Side chain substitutions in a minibinder against a FadR family regulator

A tryptophan on one of the target's helices is the most distinctive residue of this site, a largely hydrophobic surface with charged edges. The target is a FadR family transcriptional regulator from Bacillota, possibly just one domain of it. All structures and binding effects here were computed, and none was measured.

Target sequence: MAFWSVRRMVSFEKLDSASLIDSIRGALLGKILSGELRPGDRLPAERDMAAQLGVSRSSLHHAVLQLETQGFLEIEPRRGTVVADYRKHPTPSSLSALVGYGSLEIDEPLFHDFMDARIWLETGSARRACRSIYESTFDEMSSIASRIAPGAEDLPGMIYRYHYLLTQASGNSLFSMMFRAFEPVLTTLITAYYTRPDADIAAEAALHRELLDHIRARDEDAAADCAERLLRIGMDALGMKYRK

Starting binder sequence: SDEEFLDIIRRAKNAENPGELMNAFYSFFFVLRSGSDDDDDDDAASRRSPYMRRFFSVLFDSVDRLEEEERQ

The 72-residue minibinder met the target mainly through its second and fourth helices. Each round made substitutions in the best binder so far, called the reference, and was compared with it.

Round 1. Changing proline 18 to leucine decreased predicted affinity. The proline, in helix 2, had rested against the target's Leu174, whereas the variant could not be placed reliably. Leucine is also hydrophobic, so the proline's compact shape or backbone rigidity may have mattered.

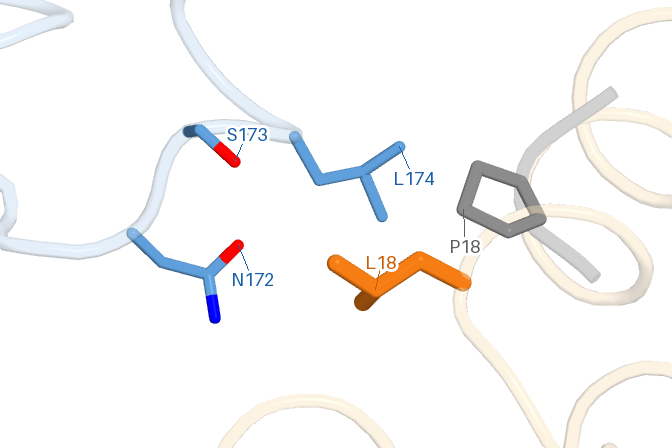
Proline 18 to leucine near target Asn172 and Leu174, with the old side chain gray, the new one orange and target residues blue. The close-ups each come from a single predicted structure, whose polar contacts are dashed; some don't hold up in repeat predictions, and the text doesn't count them.

Round 2. Phenylalanine 25 to valine, together with glycine 35 to serine, gave a far poorer predicted binder with no dependable binding mode. In helix 2, the ring had lain against target Leu95, Met178 and Phe182, while the glycine had no stable contact. Valine may have underfilled that hydrophobic patch, but neither substitution was tested alone.

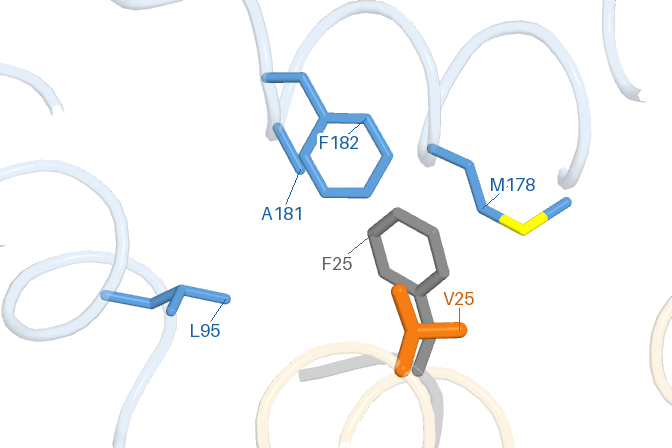
Phenylalanine 25 to valine beside target Leu95, Met178 and Phe182.

Round 3. Tyrosine 26 to glutamine was computed to be strongly unfavorable. This helix 2 tyrosine had covered the target's Pro90, Thr91, Pro92 and Leu95, and without it the placement became uncertain. A polar amide probably suited that mostly nonpolar surface poorly.

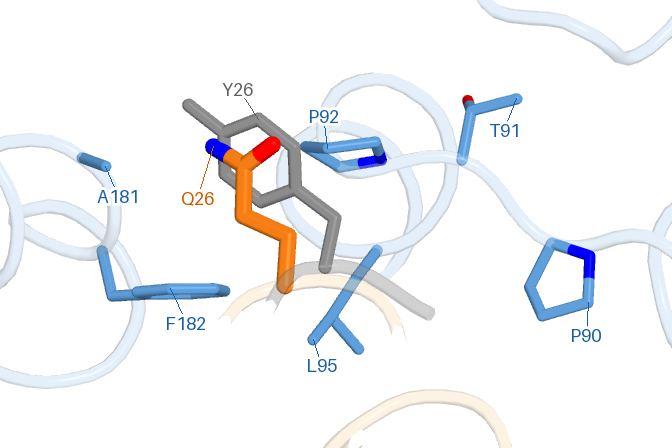
Tyrosine 26 to glutamine facing target Pro90, Thr91, Pro92 and Leu95.

Round 4. With glutamate 67 to aspartate, predicted affinity fell steeply. From helix 4, the glutamate had formed a salt bridge with target Arg128 and a hydrogen bond with Asn172. No reliable complex emerged for aspartate, which keeps the charge but, being one carbon shorter, may not have reached those partners.

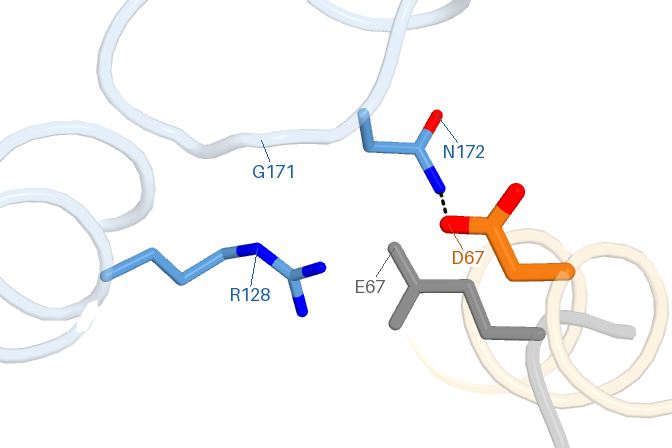
Glutamate 67 to aspartate near target Arg128 and Asn172.

Round 5. Phenylalanine 30 to asparagine was predicted to bind much worse, and its position on the target was unresolved. The helix 2 ring had nestled among target Tyr86, Pro90, Ser94, Leu95 and Leu98, a pocket that a small polar group would presumably leave partly empty.

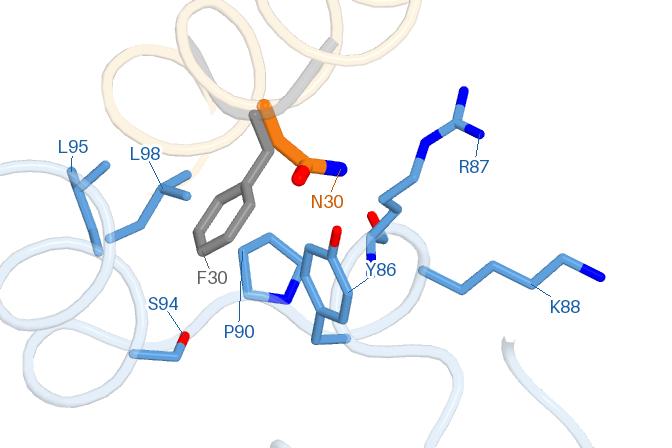
Phenylalanine 30 to asparagine, overlaid on the earlier pose, among target Tyr86, Pro90, Leu95 and Leu98.

Round 6. Phenylalanine 30 to aspartate was far inferior by the computed score. Again no trustworthy arrangement replaced the ring's contacts. Besides removing nonpolar bulk, aspartate would have carried the likely cost of burying a charge.

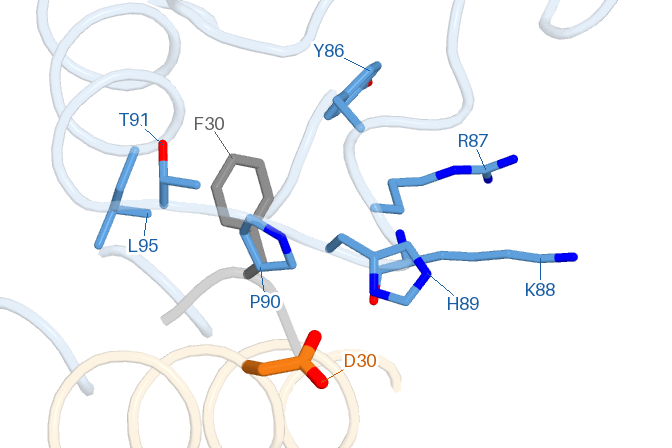
Phenylalanine 30 to aspartate near target Tyr86, Pro90 and Leu95.

Round 7. Phenylalanine 60 to tyrosine left predicted affinity about the same, and the reference stayed. Both rings, on helix 4, touched target Trp120 and Phe175. Tyrosine lost a contact with Gly124 but hydrogen bonded to the target backbone at Trp120 and Leu121. Those bonds may merely have repaid the cost of taking the hydroxyl out of water.

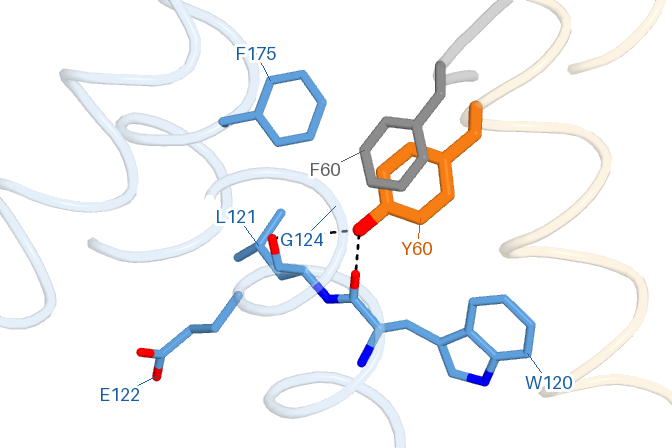
Phenylalanine 60 to tyrosine beside target Trp120, Leu121 and Phe175.

Round 8. Methionine 22 to serine produced a large decrease in predicted affinity. The methionine had reached from helix 2 to the target's Leu174, Met177 and Met178. Serine, probably too short and polar for that greasy cluster, yielded no convincing complex.

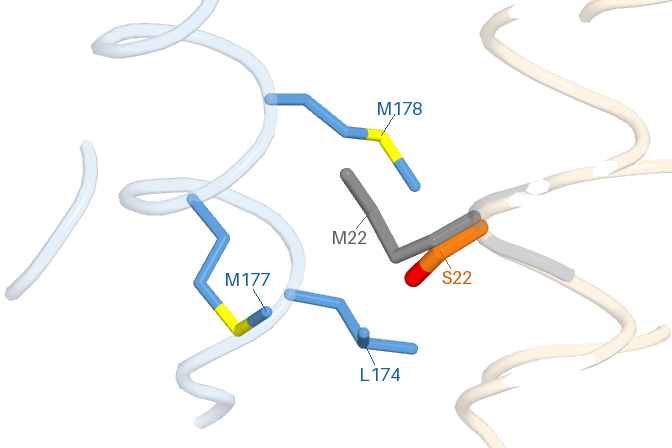
Methionine 22 to serine, overlaid on the earlier pose, near target Leu174, Met177 and Met178.

Round 9. Leucine 21 to alanine made a much poorer predicted binder that could not be positioned with confidence. The helix 2 leucine had only grazed target Leu174, too little contact to explain the result. It may have supported the binder's own fold.

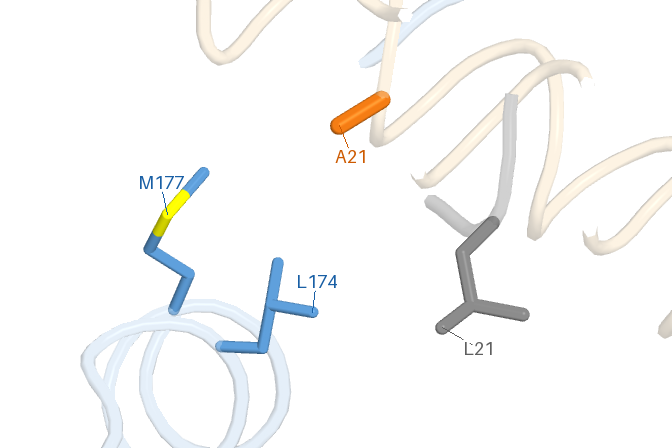
Leucine 21 to alanine, overlaid on the earlier pose, near target Leu174 and Met177.

Round 10. Serine 36 to tyrosine increased predicted affinity, and this variant became the reference. The serine, late in helix 2, had just brushed target Asp107. Tyrosine lay against Pro109, Leu110 and Asp113, and hydrogen bonded to Asp113 and the Pro109 backbone. A ring with a polar tip appeared to suit this mixed edge of the site.

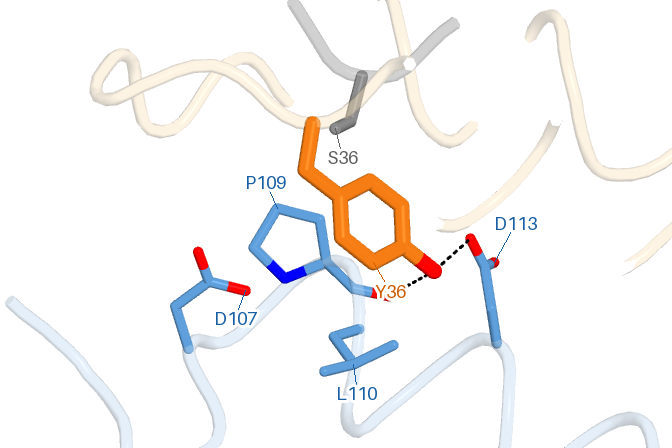
Serine 36 to tyrosine beside target Asp107, Pro109, Leu110 and Asp113.

Round 11. Methionine 22 to asparagine was computed to be highly unfavorable. The methionine's grip on target Leu174, Met177 and Met178 gave way to an undetermined binding mode. As with serine, a short polar group seemed a poor substitute for a flexible hydrophobic chain.

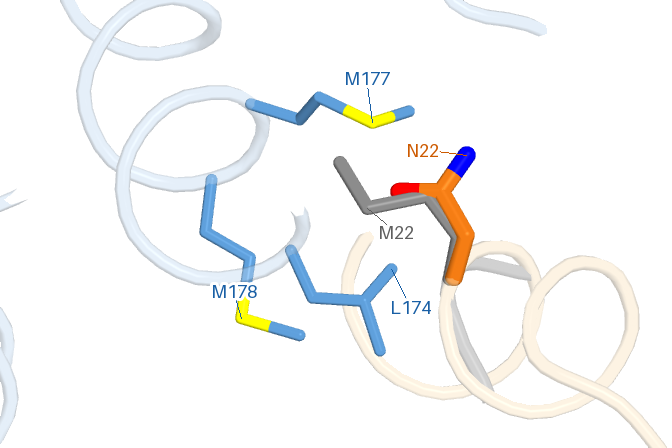
Methionine 22 to asparagine, overlaid on the earlier pose, near target Leu174, Met177 and Met178.

Round 12. The pair tyrosine 26 to valine and arginine 33 to isoleucine was predicted to bind better and was carried forward. Valine kept target Pro90, Thr91 and Leu95, while Pro92 now met the binder's Met22. Isoleucine, also in helix 2, retained the arginine's contact with target Leu98 and traded Leu110 for Phe114, which the binder's Phe29 released. Removing a charge from hydrophobic surroundings may have helped, although neither substitution could be credited separately.

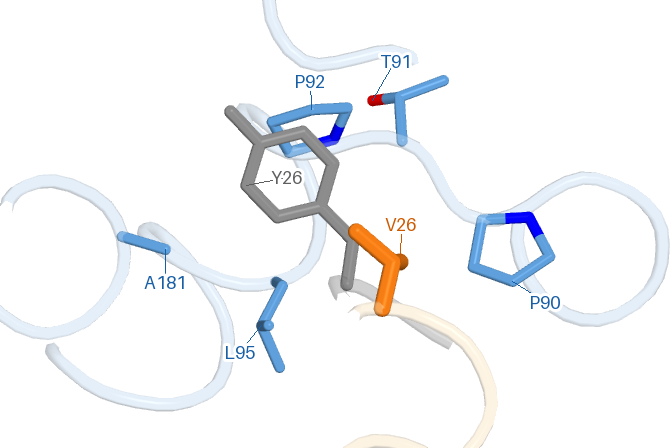
Tyrosine 26 to valine facing target Pro90, Thr91, Pro92 and Leu95.

Round 13. On this reference, methionine 22 to asparagine lowered predicted affinity. Asparagine still touched target Leu174 and Met177 but lost Pro92 and Met178. The binder's Pro18 and Phe25 also let go of target Leu174 and Leu95, respectively, suggesting that the surrounding packing had loosened.

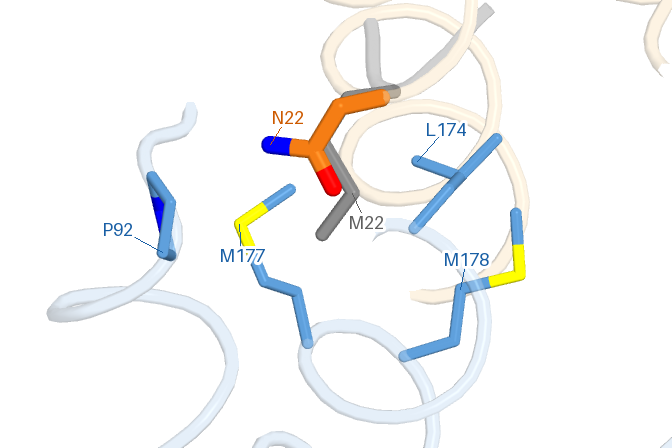
Methionine 22 to asparagine among target Pro92, Leu174, Met177 and Met178.

Round 14. Serine 34 to leucine was superior by the computed score and became the reference. The helix 2 serine had hydrogen bonded to target Arg87, whereas leucine leaned on both Arg87 and Leu98. Arginine has a nonpolar stem, and covering hydrophobic surface here apparently outweighed the lost bond.

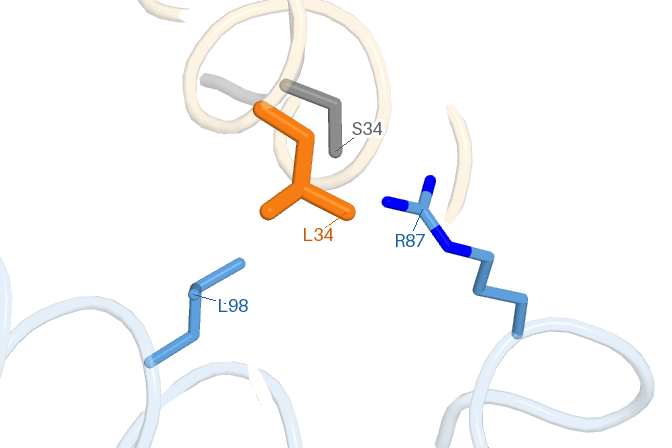
Serine 34 to leucine beside target Arg87 and Leu98.

Round 15. Combining proline 18 to glutamine with methionine 22 to asparagine gave a far poorer predicted binder. Glutamine exchanged the proline's contact with target Leu174 for a hydrogen bond to Asn172, and asparagine again missed Pro92 and Met178. The binder shifted, its Phe29, Leu32 and Ile33 leaving target Ala117, Asp113 and Phe114, respectively. The new polar contacts apparently could not replace that packing.

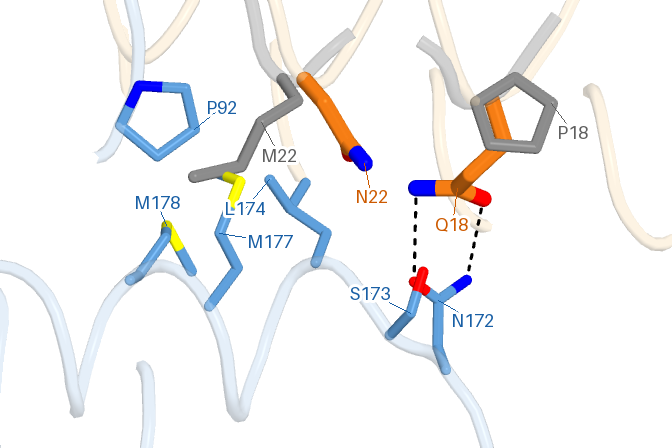
Proline 18 to glutamine and methionine 22 to asparagine near target Asn172, Leu174, Met177 and Met178.

Round 16. Methionine 22 to asparagine plus phenylalanine 60 to aspartate left predicted affinity essentially unchanged, so the reference was kept. Asparagine lost target Pro92 and Met178 as before. Aspartate gave up Phe175 but stayed against Trp120 and hydrogen bonded to it. The binder's Phe25 moved off target Leu95 and onto Trp120, Leu121 and Leu174, a repacking that may have offset the losses.

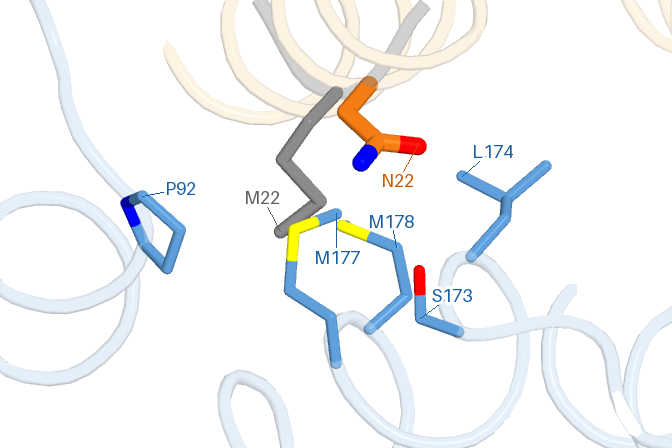
Methionine 22 to asparagine near target Pro92, Leu174, Met177 and Met178.

Round 17. Methionine 22 to asparagine alone was predicted to bind worse. It again kept only target Leu174 and Met177, and the binder shifted, its Ile33 moving from target Phe114 to Ser103 and Leu104. Comparison with the previous two rounds suggested that the binder's Gln18 had deepened this penalty and its Asp60 had offset it, though neither was tested without Asn22.

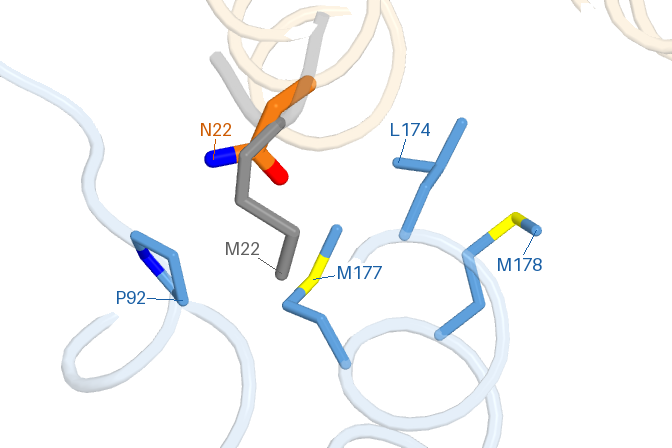
Methionine 22 to asparagine with target Pro92, Leu174, Met177 and Met178.

The best design came from round 14 and carried serine 36 to tyrosine, tyrosine 26 to valine, arginine 33 to isoleucine and serine 34 to leucine. It was a far better predicted binder than the start, with a confidently modelled interface.

Final binder sequence: SDEEFLDIIRRAKNAENPGELMNAFVSFFFVLILGYDDDDDDDAASRRSPYMRRFFSVLFDSVDRLEEEERQ

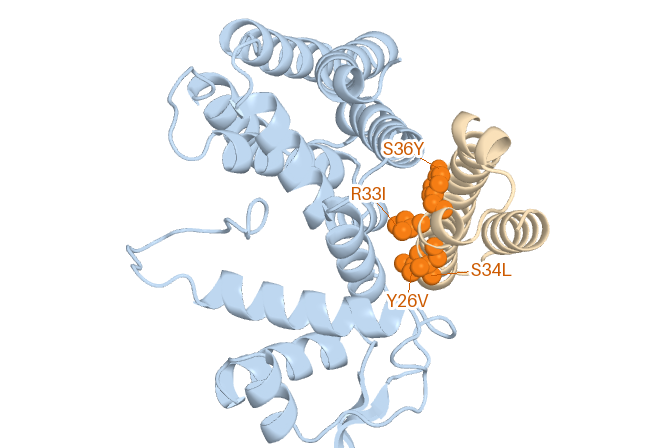
The final complex, with the target pale blue, the binder pale orange and side chains differing from the start as orange spheres.

Against this target, the predictions favored a continuous hydrophobic face on the binder's helix 2. That meant a long nonpolar Met22 against target Leu174, Met177 and Met178, and an aromatic Phe30 in the pocket by target Tyr86 and Leu98. Binder Pro18, Leu21 and Phe25 were best retained. Aliphatic side chains suited binder positions 26 and 33, tested only together, and position 34. Binder Phe29 and Phe56 also contributed nonpolar contacts but were never varied.

At the edges, the predictions favored the binder's Tyr36, offering a ring and a hydroxyl by target Pro109 and Asp113, and its Glu67, long enough to reach target Arg128. Binder position 60, against target Trp120, accepted either aromatic ring. The main things to avoid were polar side chains at binder positions 22, 26 and 30 in place of their nonpolar bulk or ring, a shortened leucine at 21 or acid at 67, and the trading of hydrophobic packing for an isolated hydrogen bond.